Client: How does the starting design sit on its target, an attachment protein from Xanthomonadaceae?

Target: MTSLPTDALVVIADGEGARLFRNRGKGGAVSLHQVDLLELMNMNDDGPAGSMPGESSGRQIDEATFAKQLAKGLNDSALKQQYTHVVLVADPVTLGRMRPLLHKETTQRIVAEIGKDLTNSRLEAIEQVLAAA

Starting minibinder: GLDIFYELFLNSEDKKEEAIEIVIELGENYPDYKEQFELIKKFAEELKDPEAIEDLFDIFIYFADKKKDEGVDEEDIEYYKDYAKKLVEKYENQ

Co-folded model of the target and the binder:
């Protein structure tokens, strides 16, 4: 990866969750600020608090469904032109599940794919991975 | 054996998605990596899609690398990586 564009969307995901950031760094610098992209972060079919006060309703999504919803969210946002560049960082399982579902509009915006699960990494570690990429 | 997984794959309406899920399931639960490798080669030859082939092998190698102490050595892993690269290049040229 040459340099990470300013305002690039950075997706840090595994089969259980995703952290989304925008790069606010200038001149190729990496300075990630976490953003809330609800269309991309739809981890529960029934809304932010899960299925309802009884979150044990049996409607929790599985890892395959989560990857599909993340891909759909990225597609919808790309079609709405809500990002110009994206870096996908996820374990190979999540990346493999997403790829068949990514629209051309999304794939055209991908700057890099990094096959690592960094969802539990500190921000500084994530920034270093992106800077070295 | 794994012949039943090849039949499931062939009968799937979305072969790429099914192959991905089969490779994940086997990587998590099936110890015979050489047999899995032979199955993935069959998927690759049917799909003929370099991006899908790369994804399948990345997943297979990811699980194999995590289980080196369980009978998969680095020489095997390097062979699988080289094979995958050559196969992807083959279909990129078509």
């Amino acid at each position: 990866m040459t340099s990470l564009p300013t305002d690039a969307l950075v997706v840090i995901a595994d089969g259980e969750g995703a952290r989304l950031f925008r790069n606010r760094g200038k001149g190729g610098a990496v300075s990630l600020h976490q953003v809330d992209l609800l269309e991309l972060m739809n981890m529960n079919d029934d809304g932010p608090a899960g299925s309802m006060p009884g979150e044990s309703s049996g409607r929790q999504i599985d890892e395959a469904t989560f990857a599909k919803q993340l891909a759909k969210g990225l597609n919808d946002s790309a079609l709405k032109q809500q990002y110009t560049h994206v870096v996908l960082v996820a374990d190979p399982v999540t990346l493999g599940r997403m790829r068949p579902l990514l629209h051309k509009e999304t794939t055209q915006r991908i700057v890099a794919e990094i096959g690592k699960d960094l969802t539990n990494s500190r921000l500084e570690a994530i920034e270093q991975v992106l800077a070295a990429a | 054996g794994l012949d039943i997984f090849y039949e499931l794959f062939l009968n799937s309406e979305d072969k790429k998605e099914e192959a991905i899920e089969i490779v994940i399931e086997l990587g998590e639960n099936y110890p015979d990596y050489k047999e899995q490798f032979e199955l993935i080669k069959k998927f690759a030859e049917e799909l003929k899609d370099p991006e899908a082939i790369e994804d399948l092998f990345d997943i297979f190698i990811y699980f194999a690398d995590k289980k080196k102490d369980e009978g998969v050595d680095e020489e095997d892993i390097e062979y699988y990586k080289d094979y995958a690269k050559k196969l992807v290049e083959k279909y990129e040229n078509q």

Consultant: Binder helix 2 lays Ile20 and Ile24 across target Val93, Gly96 and Arg97. From helix 4, Ile59, Tyr62 and Phe63 cover target Pro92 and Val93, while Glu51 leans on target Arg99. Binder Glu17, Glu21 and Asp55 form salt bridges with target Lys68, Arg97 and Arg99, respectively. All structures and binding changes here are computed, not observed.

Client: Does the binder mutation p.Glu51Asp tighten or loosen the complex?

Consultant: It loosens the modelled complex, so the starting design stays the parent, the best so far. Asp loses Glu's contact with target Arg99, probably because it offers less carbon surface to rest against the arginine.

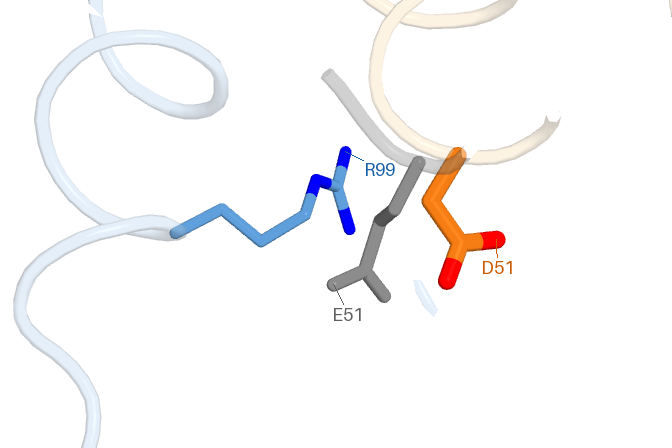
Binder p.Glu51Asp beside target Arg99, with the old side chain gray, the new one orange and target residues blue. Here and below, any dashes link polar atoms that lie close in one sampled model; the text counts only contacts that most of the models share.

Client: How do p.Glu51Asn and p.Ile59Pro together change binding?

Consultant: They severely erode predicted binding, leaving no reliable pose. The original residues touch target Arg99 and the Pro92–Val93 patch, respectively. Proline may disrupt helix 4, though Asn could contribute too.

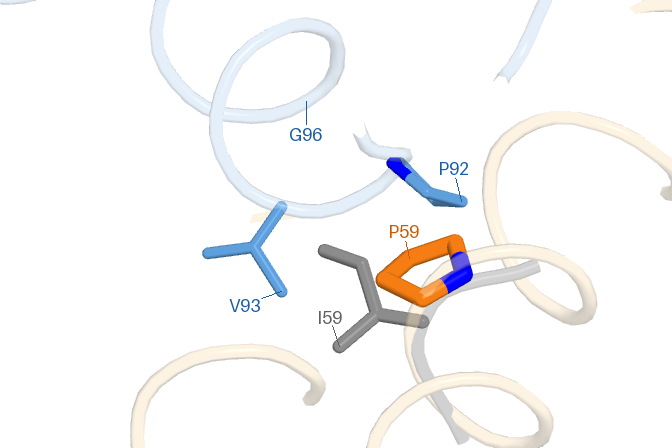
Binder p.Ile59Pro with target Pro92, Val93 and Gly96.

Client: Does the variant with p.Glu51Ile and p.Glu92Lys gain or lose affinity?

Consultant: It gains predicted affinity and becomes the parent. Ile51 keeps the contact with target Arg99, whose carbon stem may suit a hydrophobic partner. Binder position 92 makes no lasting contact either way, but its charge reversal could still matter.

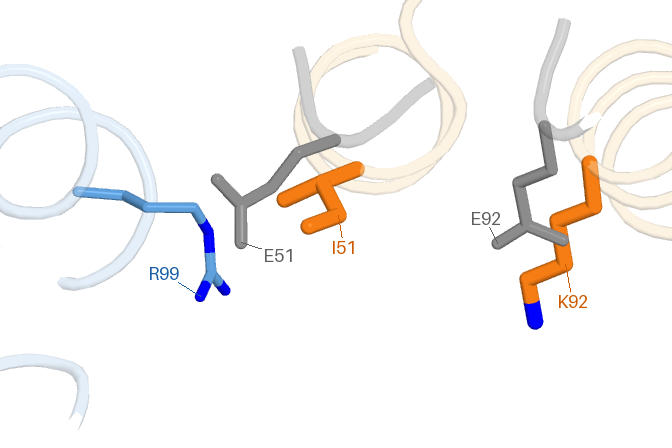
Binder p.Glu51Ile and p.Glu92Lys, with target Arg99.

Client: Do p.Glu21Met and p.Ile59Asp tighten the complex?

Consultant: They loosen it greatly in the model, and its arrangement becomes uncertain. Met cannot keep Glu21's salt bridge to target Arg97, and Asp brings charge to the nonpolar target Pro92 and Val93. Either could be responsible.

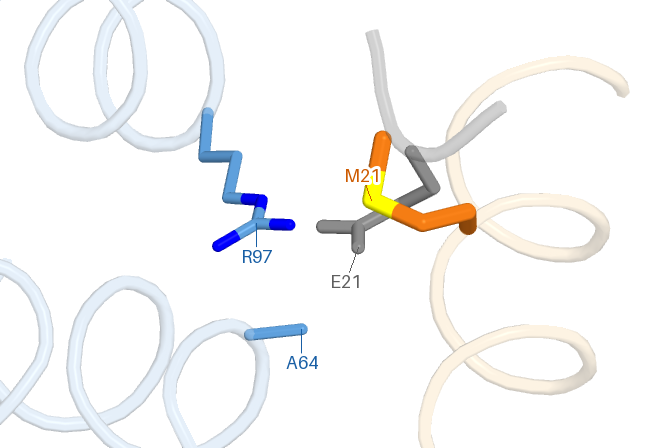
Binder p.Glu21Met with target Ala64 and Arg97.

Client: What do p.Glu21Ile, p.Ile24Leu, p.Ile51Thr and p.Asp55Thr do to binding?

Consultant: Predicted binding erodes sharply, with no dependable pose. The acids pairing with target Arg97 and Arg99 both disappear, and side chains lying on target Val93 and Arg99 change shape, so the cause may be shared.

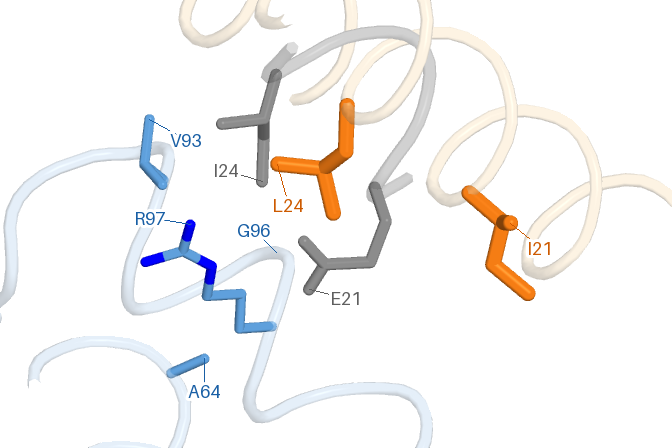
Binder p.Ile24Leu and p.Glu21Ile with target Ala64, Val93, Gly96 and Arg97.

Client: Is affinity gained or lost with p.Ile20Tyr and p.Glu78Asp?

Consultant: Neither; predicted affinity is about level, and the parent stays. Tyr20 keeps target Gly96 but trades Arg97 for Arg99 and Pro100. Binder Glu17 reaches target Pro100, Glu28 replaces Glu21 in bridging to target Arg97, and Asp55 stops packing against target Arg99. These exchanges seem to cancel. Binder position 78 stays off the interface.

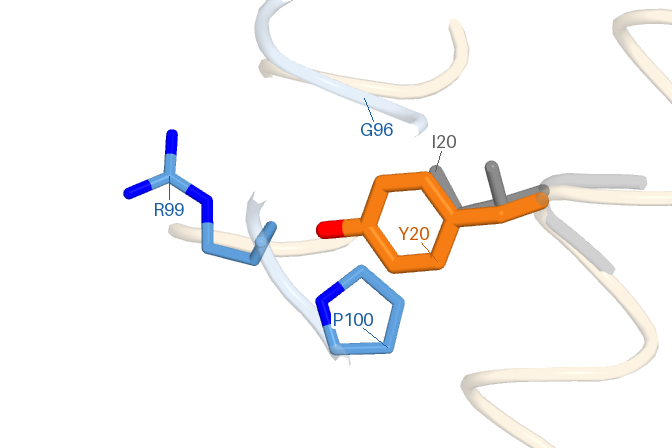
Binder p.Ile20Tyr with target Gly96, Arg99 and Pro100, the old binder overlaid on the new pose.

Client: Is the complex tighter or looser with p.Ile4Glu, p.Ile20Tyr, p.Glu25Tyr and p.Leu47Met?

Consultant: The modelled complex is looser. Tyr20 comes with the same exchanges, and the other mutated positions make no steady target contact. Binder Asp55 now approaches target Glu113, so repulsion may contribute, as might effects on the binder's fold.

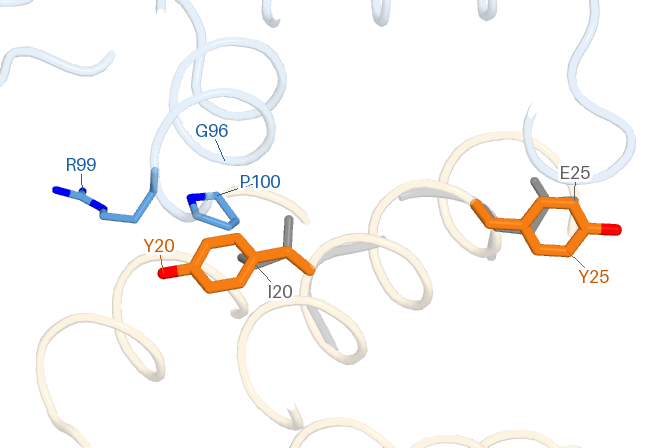
Binder p.Ile20Tyr and p.Glu25Tyr with target Gly96, Arg99 and Pro100, the old binder overlaid on the new pose.

Client: How does binding respond to p.Glu17Arg, p.Glu21Val, p.Asp55Glu and p.Ile59Phe?

Consultant: It erodes heavily in the prediction, which finds no convincing placement. The acids facing target Lys68 and Arg97 are gone, the one facing Arg99 lengthens, and Phe may crowd target Pro92 and Val93. Their effects cannot be separated.

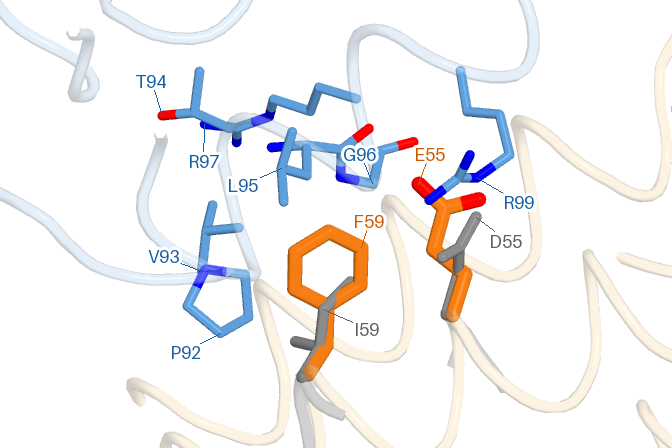
Binder p.Ile59Phe and p.Asp55Glu with target Pro92 through Arg97 and Arg99, the variant overlaid on the parent's pose.

Client: Does p.Asp58Tyr gain or lose affinity against the parent?

Consultant: It loses much of the predicted affinity, and the pose is unresolved. Asp58 only grazes target Pro92, which hardly explains so large an effect. The ring may not fit, or the negative charge may matter.

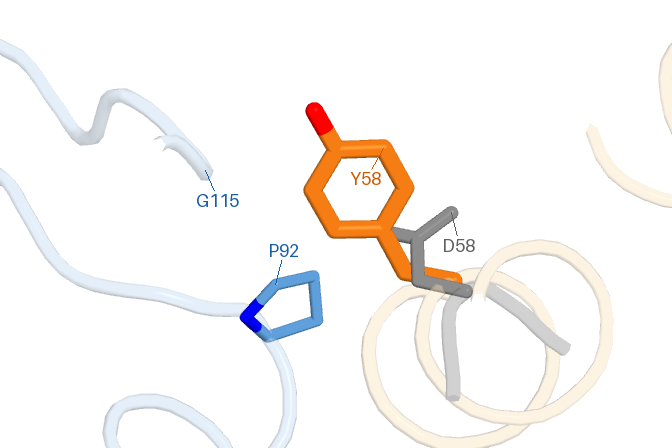
Binder p.Asp58Tyr with target Pro92 and Gly115.

Client: Do p.Ile20Arg, p.Ile40Val, p.Ile51Glu and p.Lys66Phe tighten or loosen the complex?

Consultant: They loosen the modelled complex drastically, leaving no trustworthy pose. Arg20 puts positive charge where Ile meets target Gly96 and Arg97, a plausible source of repulsion. However, binder position 51 also reverts beside target Arg99, and positions 40 and 66 change outside the interface.

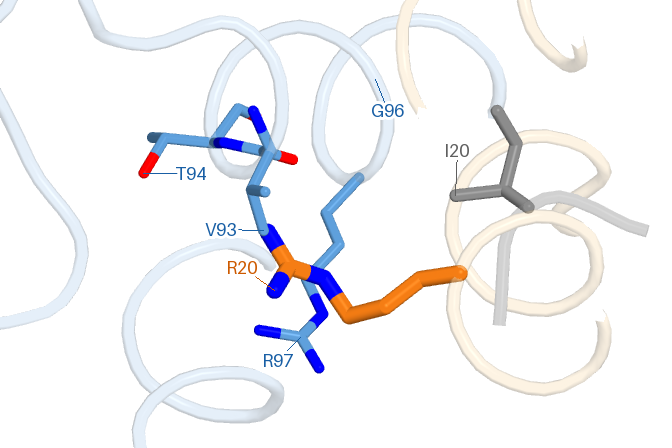
Binder p.Ile20Arg with target Val93, Thr94, Gly96 and Arg97, the variant overlaid on the parent's pose.

Client: How does p.Leu8Ile change binding?

Consultant: It leaves predicted binding about as is and is not kept. Neither side chain in binder helix 1 holds a target contact.

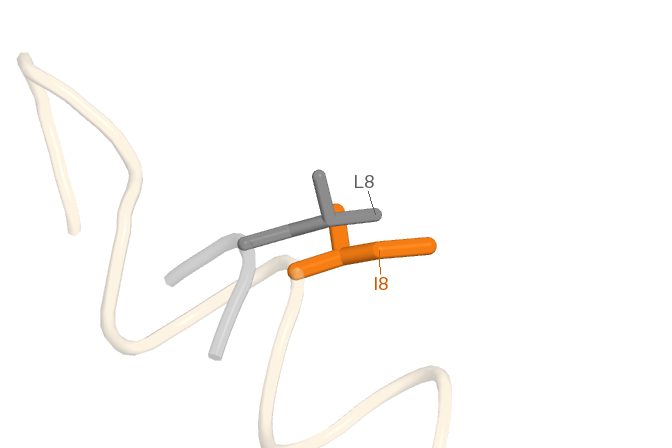
Binder p.Leu8Ile, with no target residue near enough to draw.

Client: Does the p.Glu17Ile variant gain or lose affinity?

Consultant: It gains predicted affinity and is the new parent. Binder position 17 gives up its salt bridge with target Lys68 and settles against target Pro100. Covering that nonpolar ring is apparently worth more than the charge pair.

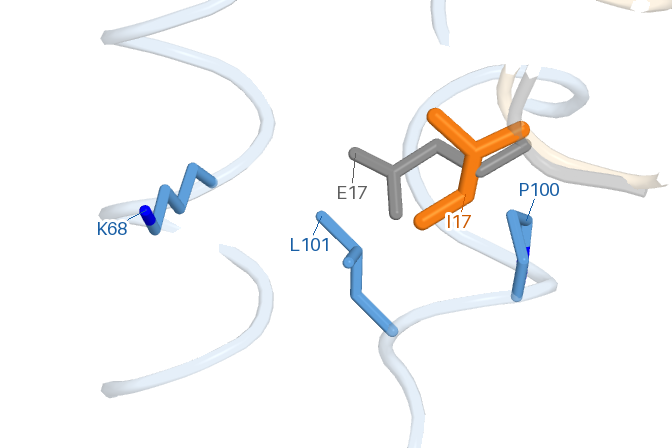
Binder p.Glu17Ile with target Lys68, Pro100 and Leu101.

Client: Do p.Ile24Lys and p.Asp55Asn make a tighter or looser complex?

Consultant: A much looser one in the model, with no settled pose. Lys brings positive charge to target Val93 and Arg97, where Ile fits, and Asn removes the salt bridge to target Arg99. Neither is tested alone.

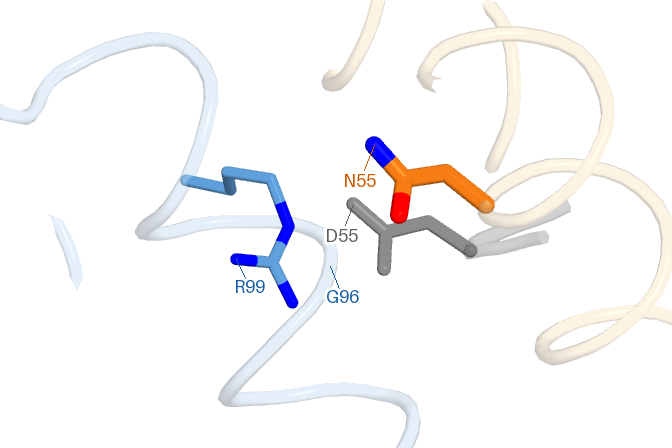
Binder p.Asp55Asn with target Gly96 and Arg99, the variant overlaid on the parent's pose.

Client: What happens to binding with p.Glu21Arg, p.Asp58Glu, p.Ile59Met and p.Phe63Trp?

Consultant: Predicted binding erodes steeply, and placement is unreliable. Arg21 could repel target Arg97, Glu21's salt-bridge partner, while the other mutations reshape the surface facing target Pro92 and Val93.

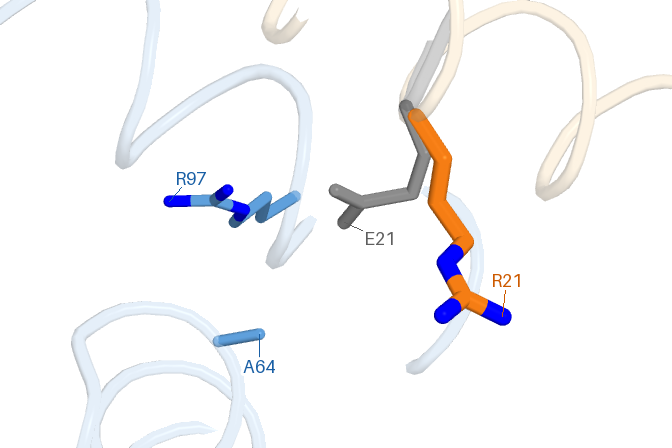
Binder p.Glu21Arg with target Ala64 and Arg97, the variant overlaid on the parent's pose.

Client: Does p.Asp65Glu gain or lose affinity?

Consultant: Neither, to any clear degree, in the prediction, so the parent stands. The charge is preserved, and neither residue engages the target.

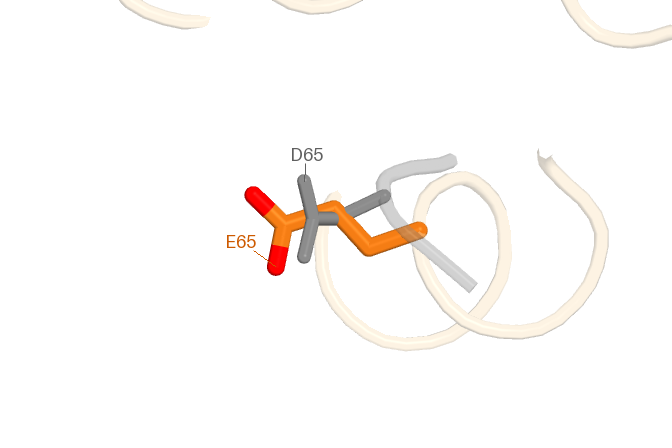
Binder p.Asp65Glu, with no target residue close enough to show.

Client: Do p.Leu8Ile, p.Glu18Asn, p.Asp55Ser and p.Ala64Leu tighten or loosen the complex?

Consultant: They tighten the modelled complex and are kept. The pose shifts. Ser55 replaces the salt bridge with hydrogen bonds to target Arg99 and the Gly96 backbone. Asn18 hydrogen-bonds to the target Ser51 backbone, where Glu made no lasting contact. Ile8 brushes target Pro53, and Leu64 stays clear.

Binder Glu13 and Asp14 also reach that target loop, at Gly50 and Ser51, and Ile17 moves from target Pro100 to Pro48. Binder Ile20 leaves target Gly96, and Ile59 leaves target Pro92. Engaging the loop plausibly helps, but no single mutation can take the credit.

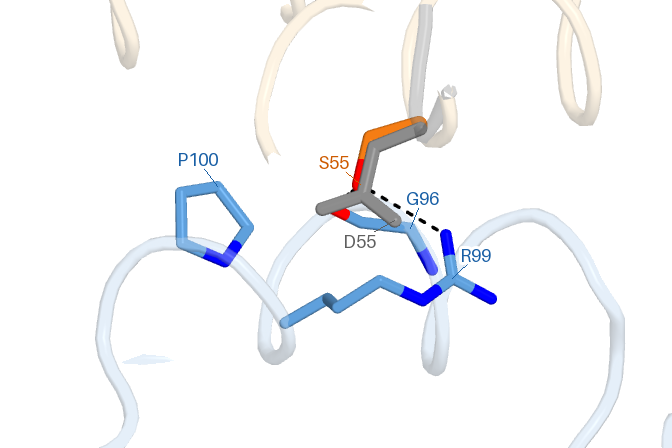
Binder p.Asp55Ser with target Gly96, Arg99 and Pro100, the old binder overlaid on the new pose.

Client: Which design is best overall?

Consultant: That variant, with a confident interface and far stronger predicted binding than the start. It carries p.Leu8Ile, p.Glu17Ile, p.Glu18Asn, p.Glu51Ile, p.Asp55Ser, p.Ala64Leu and p.Glu92Lys.

Final design: GLDIFYEIFLNSEDKKINAIEIVIELGENYPDYKEQFELIKKFAEELKDPIAIESLFDIFIYFLDKKKDEGVDEEDIEYYKDYAKKLVEKYKNQ

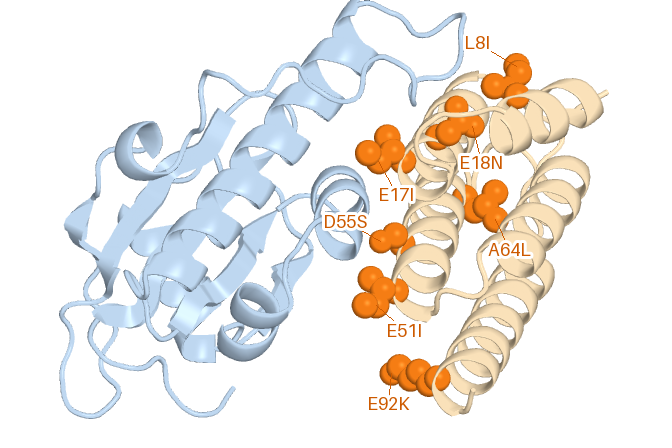
The final complex, with the target pale blue, the binder pale orange and side chains differing from the start as orange spheres.

Client: What does this target want from a binder?

Consultant: The predictions favor a hydrophobic face on the target's Pro92–Leu101 stretch, supplied by binder Ile17, Ile20, Ile24, Ile51, Ile59, Tyr62 and Phe63. Around it they favor acids, with binder Glu21, Glu28 and Asp58 pairing with target Arg97, Arg59 and Arg99, respectively. Compact polar residues, binder Asn18 and Ser55, suit the target backbone at Ser51 and Gly96.

They disfavor Asp at binder position 51 and Tyr at 58. Positive charge near target Arg97, losing binder Glu21 and replacing binder Ile59 also look worth avoiding, though that evidence comes only from combined mutations.